User: My target is a TetR family transcriptional regulator from Pseudomonadota, possibly just one domain of it. What site does my 72-residue minibinder cover?

Target: MTDDTAEIRRTSIGSQRNPASQEAILQAAEDILVEGGFGAFSIEAVARRAHAGKPTIYRWWPSRAALLLDVYQRQKYDASGTNTIAPDTGSIEGDVFTLLSGLFNYWYTGHAGDVFRSVIAEAQSDPTTRQALAAYMEDRYDQGGEMFRRAKVRGEVADWVEPKLAMEIVTSFAWQRLLTDRLDEDPGQLEEAVRLICMGFKTRR

Starting binder: MKKFLEFLNGYAKRNQPEPQAEEAVEFLRFLAKFQDPDGPPPTIEQVKLRMAAIGMPVGDELAEEILKEFLS

Predicted structure:
Amino acid sequence: MTDDTAEIRRTSIGSQRNPASQEAILQAAEDILVEGGFGAFSIEAVARRAHAGKPTIYRWWPSRAALLLDVYQRQKYDASGTNTIAPDTGSIEGDVFTLLSGLFNYWYTGHAGDVFRSVIAEAQSDPTTRQALAAYMEDRYDQGGEMFRRAKVRGEVADWVEPKLAMEIVTSFAWQRLLTDRLDEDPGQLEEAVRLICMGFKTRR
Amino acid sequence: MKKFLEFLNGYAKRNQPEPQAEEAVEFLRFLAKFQDPDGPPPTIEQVKLRMAAIGMPVGDELAEEILKEFLS
Repeated sequence: MTDDTAEIRRTSIGSQRNPASQEAILQAAEDILVEGGFGAFSIEAVARRAHAGKPTIYRWWPSRAALLLDVYQRQKYDASGTNTIAPDTGSIEGDVFTLLSGLFNYWYTGHAGDVFRSVIAEAQSDPTTRQALAAYMEDRYDQGGEMFRRAKVRGEVADWVEPKLAMEIVTSFAWQRLLTDRLDEDPGQLEEAVRLICMGFKTRR
Repeated sequence: MKKFLEFLNGYAKRNQPEPQAEEAVEFLRFLAKFQDPDGPPPTIEQVKLRMAAIGMPVGDELAEEILKEFLS
């Protein structure tokens, strides 16, 4: 007899807050994106693959974009073995360059860029998606802020610099490139952009 | 830095298995421009973490080769 505990909880109580069922849905969504690309993704396809009802999926992810954001985050971690939102290279320029380079590479390869563009697009007309995107970005800015907190300890970044705002400024350059499909345009500009952006953060003489 | 940037762009398009040591060394030399010149060189583990951070994970053998080339 198989493990009755997990099966019974999913069947009798529904799928709300059931970690095993949630994992099955995330895995199904990831598999669909890997096997068929972004064009193969739909809530219906995920439901079929995971053997789950659409209402079950919507209880955990109130929108298509919410599910896509969780898959996006999951795949980034899996690909690198680490979530490299706050690289540590010993300098703020090195950290920012490393972050942006990794982000551009992640967006450019596979389906990750299409996923994130789709989420941003949906957020323009759907408040639930907008809230999910904002919460995701707030969390990423907080984590990435560690680069700036370290740089302040080194005396490299001025005390008045707010780390989350600095992260927002850094990622604004990246979003512009993503949303206008210019991730591979003039890679030499990335070094120049990093130097220009970081000049505003650095301690004055 | 031209070779590293050209490599990064080519890797994204072609999905190469691992970078060449020469391209990875350019990345490390770029980072060194902003580091304390009196500080220690990166360790093999730091090389691996930095390469993974840009989406180009390398194994121990290649990381050691990269570090040796960087230090020469």

Reply: A mostly helical surface, where target Phe97, Phe104, Tyr108 and Pro187 offer nonpolar contact near the charged Glu93, Asp184, Glu191 and Arg195. All structures and effects on binding here are computed judgments of a modelled interface, not measurements.

Each variant edits the binder and is compared with the reference, the best design so far.

User: What does p.Leu31Phe + p.Phe34Asp do?

Reply: It comes out far behind the starting design in the prediction. On binder helix 2, Leu31 originally rests against target Thr89 and Gly94, and Phe34 against target Glu93 and Arg195. The variant has no reliable pose, so crowding by the new ring and repulsion between aspartate and Glu93 are only inferences.

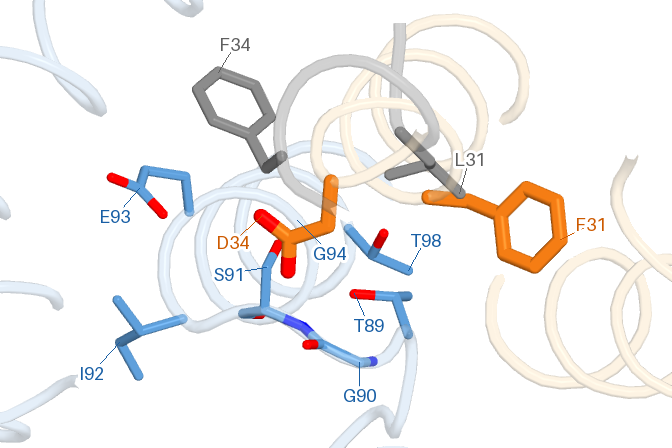
Edits p.Leu31Phe + p.Phe34Asp on the reference pose near target Thr89, Glu93 and Gly94, with old side chains gray, new ones orange and target residues blue. The close-ups each come from a single predicted structure, whose polar contacts are dashed; a bond that most other predictions lack is treated as absent in the text.

User: And p.Leu8Gln + p.Ile54Asn?

Reply: This pair is predicted to be strongly deleterious. In the reference, binder Leu8 meets target Ser101 and Asn105, while binder Ile54 meets target Thr98 and Ser101. The variant cannot be placed confidently, perhaps because amides are costlier to bury than hydrocarbon, even against polar neighbours.

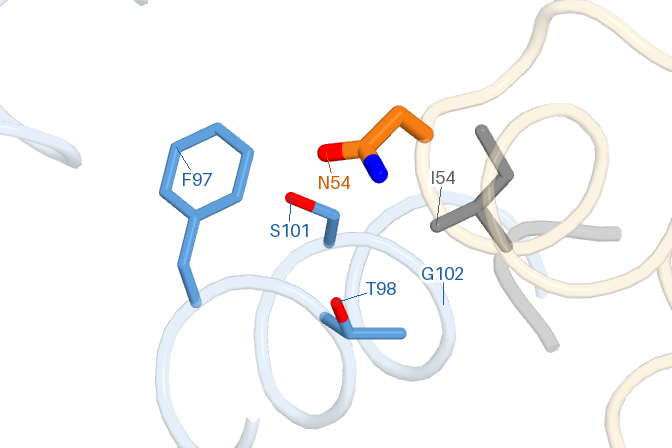
Edit p.Ile54Asn on the reference pose, beside target Thr98 and Ser101.

User: What about p.Leu5Met + p.Phe34Asp?

Reply: It scores far below the reference. Binder Leu5 normally touches target Pro187, but the new contacts are uncertain. Both variants carrying Asp34 fare badly, which casts suspicion on trading that ring for an acid without isolating the edit.

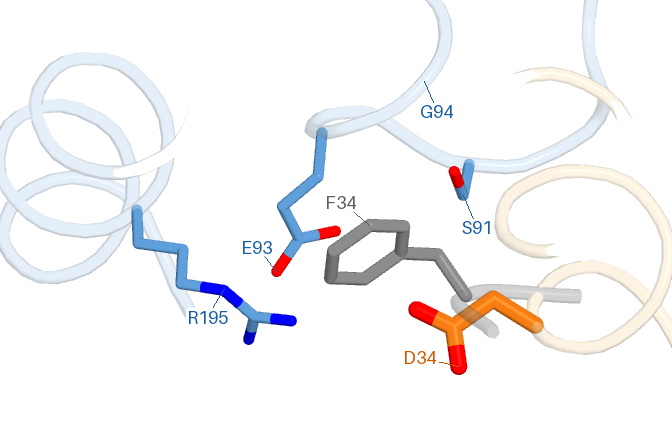
Edit p.Phe34Asp on the reference pose, near target Glu93 and Arg195.

User: How does p.Leu31Gln + p.Ile54Leu fare?

Reply: It is predicted to be very harmful, and no dependable pose emerges. Glutamine puts a polar group where binder Leu31 covers target Gly94. Leucine keeps binder position 54 nonpolar but moves its branch point. Either could spoil a close fit.

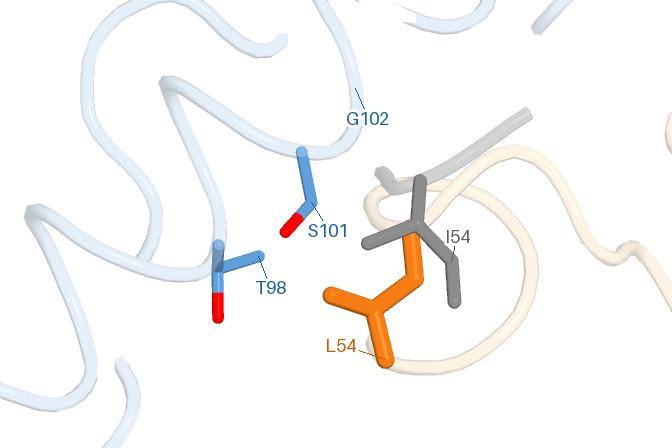
Edit p.Ile54Leu on the reference pose, with target Thr98, Ser101 and Gly102.

User: What happens with p.Lys33Gln + p.Gln35His?

Reply: The variant falls far behind in the prediction. In the reference, binder Lys33 forms a salt bridge with target Glu191, and binder Gln35 hydrogen-bonds to the backbone of target Thr89. Glutamine lacks the charge and histidine may miss that bond, though the new pose is too uncertain to tell.

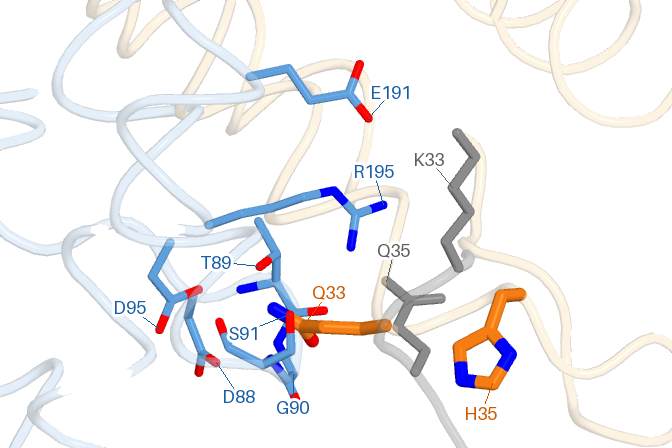
Edits p.Lys33Gln + p.Gln35His on the reference pose, near target Thr89, Glu191 and Arg195.

User: And p.Asn9Lys + p.Arg50Asp?

Reply: This scores above the reference and takes its place. On binder helix 1, Asn9 merely touches target Asp184, whereas Lys9 forms a salt bridge with it and lies against target Tyr108. Lysine suits such a spot, offering a charged tip on a nonpolar stem. On binder helix 3, Arg50 rests on target Thr89, which Asp50 only grazes. Lys9 seems the likelier contributor, but both edits carry forward together.

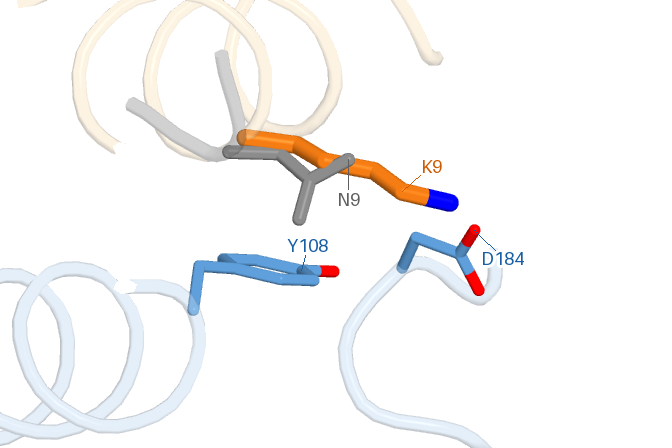
Edit p.Asn9Lys beside target Tyr108 and Asp184, with the old binder laid onto the new pose.

User: What does p.Lys9Glu + p.Ile54Val do?

Reply: It is predicted to be highly deleterious, with no trustworthy pose. Glutamate would face target Asp184 with a like charge, and valine shortens the binder side chain covering target Thr98, Ser101 and Gly102. Repulsion and looser packing may both contribute.

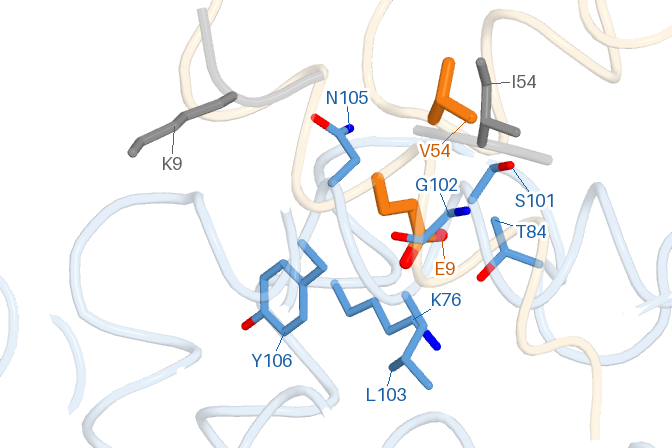
Edits p.Lys9Glu + p.Ile54Val on the reference pose, with target Ser101, Gly102 and Asn105.

User: What about p.Leu5Phe + p.Phe30Glu?

Reply: It comes out far ahead in the prediction, so both edits join Lys9 and Asp50 in the reference. Where binder Leu5 reaches only target Pro187, Phe5 also reaches Phe104, Asp184 and Leu190, suggesting that the ring better fills a largely nonpolar hollow. Binder Glu30 retains the contact Phe30 makes with target Phe97 but sits near the like-charged target Glu191. Phe5 is therefore the more plausible source of the gain, though it is not tested alone.

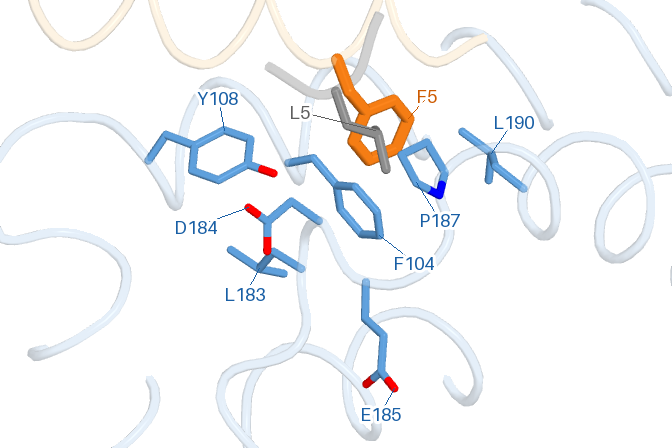
Edit p.Leu5Phe among target Phe104, Asp184, Pro187 and Leu190.

User: How does p.Phe4Asp + p.Ala12Gly compare?

Reply: It scores far below the new reference. Binder Phe4 lies against target Phe97 and Ser101, while Asp4 holds no steady contact. Binder Ala12 touches target Tyr108, while Gly12 just brushes target Thr109. The pose shifts, plausibly because helix 1 loses nonpolar surface at both ends, and glycine may also loosen the helix.

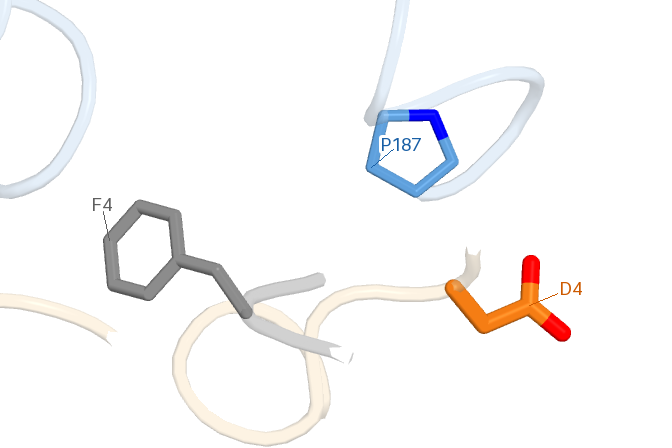
Edit p.Phe4Asp near target Pro187, with the old binder laid onto the new pose.

User: And p.Phe5Ile + p.Glu45Lys?

Reply: The prediction puts it far behind, without a credible pose. Binder Glu45, on helix 3, has no stable target contact to lose. That points toward the loss of the binder's Phe5 ring, although the charge reversal could act indirectly.

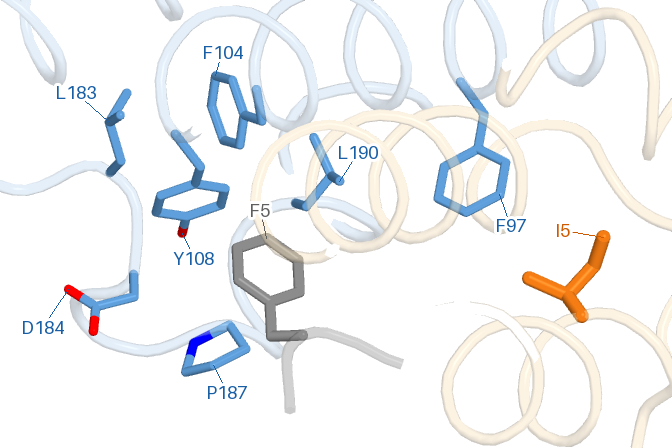
Edit p.Phe5Ile on the reference pose, among target Phe104, Pro187 and Leu190.

User: What happens with p.Phe4Ile + p.Ile54Ser?

Reply: Together they are predicted to be very harmful. Binder Ile4 loses the ring's contacts with target Phe97 and Ser101. Binder Ser54 keeps the backbone hydrogen bond to target Asn105 but none of isoleucine's packing. Side-chain shape and bulk appear to matter at one or both positions.

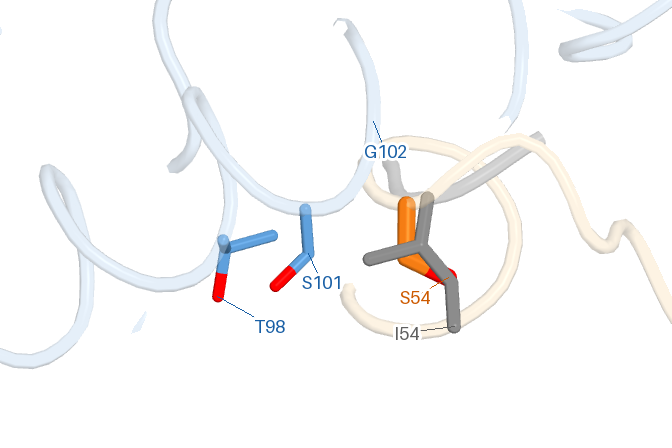
Edit p.Ile54Ser beside target Thr98, Ser101 and Gly102.

User: What about p.Phe5Leu + p.Lys9Arg?

Reply: That variant scores far below the reference. Binder Phe5 and Lys9 both engage the region around target Asp184, yet neither replacement holds a steady target contact. Returning to leucine probably gives up the ring's fit, and keeping a positive charge at position 9 does not preserve the salt bridge here.

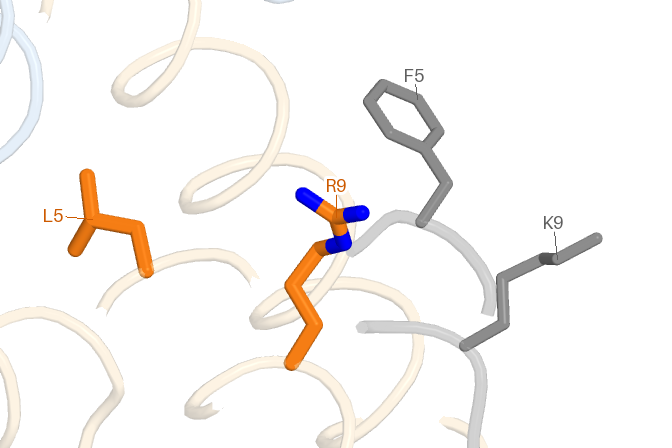
Edits p.Phe5Leu + p.Lys9Arg, with the old binder laid onto the new pose.

User: How does p.Lys9Ile + p.Glu30Trp fare?

Reply: A strongly deleterious effect is predicted. Isoleucine cannot form lysine's salt bridge with target Asp184, and tryptophan may be too bulky beside target Phe97. With the binder's placement unresolved, both explanations are tentative.

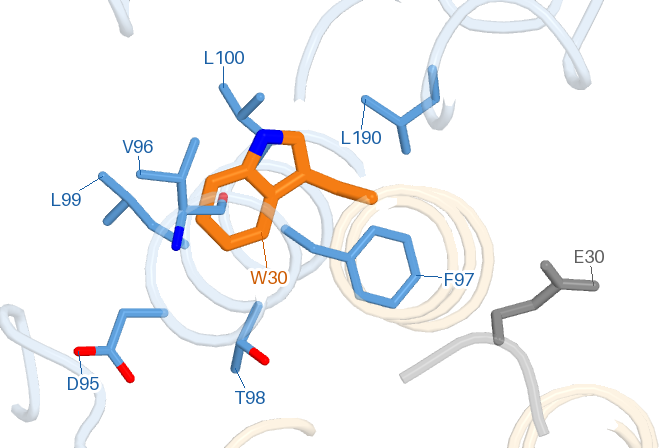
Edit p.Glu30Trp on the reference pose, near target Phe97 and Leu190.

User: And p.Tyr11His + p.Lys33Asn?

Reply: It lands far behind in the prediction. Binder position 11 only skims target Asn105 with either side chain. Binder Asn33 keeps a backbone hydrogen bond to target Arg195 but loses the salt bridge to Glu191, and binder Phe4 slips off target Phe97. As with glutamine at position 33, the missing charge is a reasonable suspect.

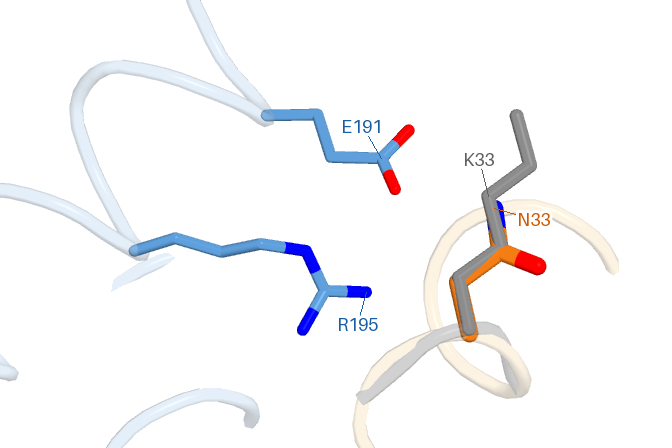
Edit p.Lys33Asn beside target Glu191 and Arg195.

User: What does p.Glu30Arg + p.Phe34His do?

Reply: It scores far below the reference. Binder Arg30 replaces a like-charge pairing with a salt bridge to target Glu191, and binder His34 adds a hydrogen bond to target Glu93. However, His34 lacks phenylalanine's contact with target Arg195, and binder Met1 leaves target Phe97, Leu190 and Glu191. Lost packing may outweigh the polar gains, but the contacts do not clearly explain so large a drop.

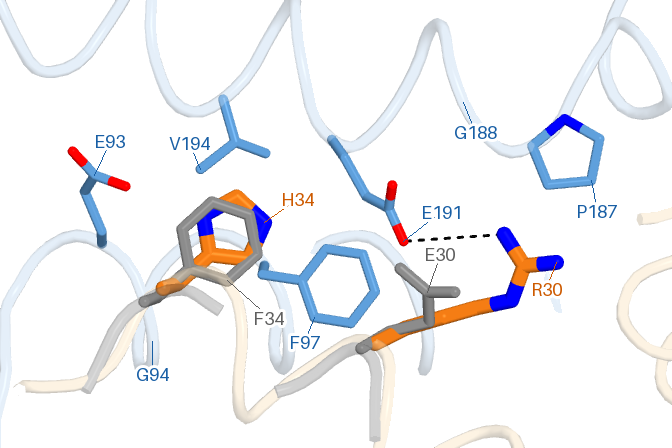
Edits p.Glu30Arg + p.Phe34His with target Glu93, Phe97, Glu191 and Val194.

User: What about p.Met1Arg + p.Glu30Leu?

Reply: It is predicted to be harmful, though less severely. Binder Met1 nestles among target Phe97, Pro187 and Leu190, whereas Arg1 finds no lasting contact, perhaps because its charge suits that patch poorly. Binder Leu30 still touches target Phe97 and removes the like charge near Glu191, without rescuing the pair.

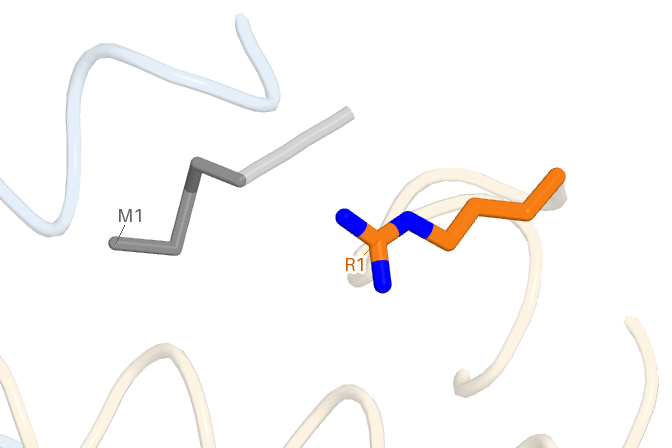
Edit p.Met1Arg, with the old binder laid onto the new pose.

User: And p.Phe5Val + p.Ala53Leu?

Reply: This comes out far behind in the prediction, with no reliable placement. Valine is probably too small to replace binder Phe5, consistent with the isoleucine and leucine variants. On helix 3, leucine might also crowd target Pro87, which binder Ala53 touches.

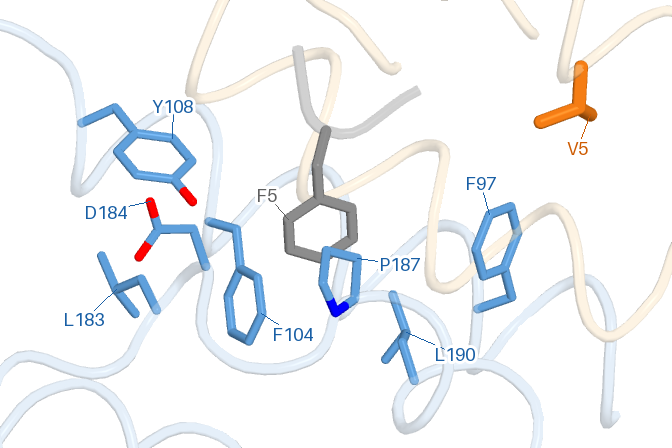
Edit p.Phe5Val on the reference pose, among target Phe104, Pro187 and Leu190.

User: Which design is best overall?

Reply: The one carrying p.Leu5Phe + p.Asn9Lys + p.Phe30Glu + p.Arg50Asp. It scores far above the start, and its predicted interface is confident.

Final binder: MKKFFEFLKGYAKRNQPEPQAEEAVEFLRELAKFQDPDGPPPTIEQVKLDMAAIGMPVGDELAEEILKEFLS

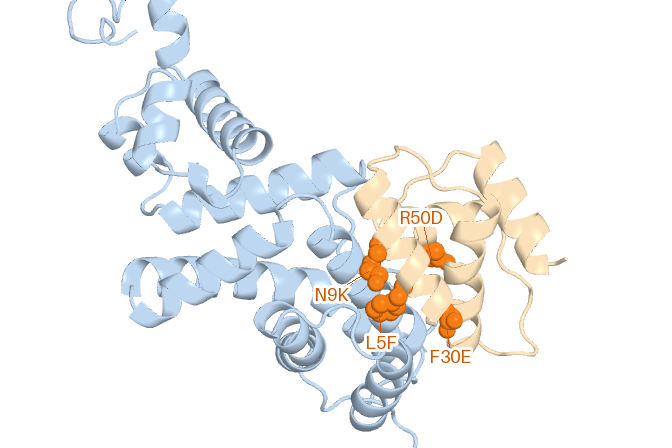
The whole final complex, with the target pale blue, the binder pale orange and side chains that differ from the start as orange spheres.

User: So what does this target want from a binder?

Reply: The predictions favor well-fitted nonpolar side chains flanked by salt bridges, though paired edits make each position's role an inference. At the binder's N-terminal end, that means Met1 and Phe4 against target Phe97, and an aromatic Phe5 against target Phe104, Pro187 and Leu190. On helix 2, binder Phe27, Leu31 and Phe34 also surround target Phe97, while binder Ile54 covers target Thr98, Ser101 and Gly102. Lysines are favored at binder positions 9 and 33, facing target Asp184 and Glu191.

Binder position 30 touches target Phe97 with several kinds of side chain, so its ideal residue remains unsettled. The predictions argue against replacing the binder's rings at 4, 5 and 34 with smaller or charged groups, making positions 1, 8, 31 or 54 polar, removing either lysine, or accepting new polar bonds at the expense of packing.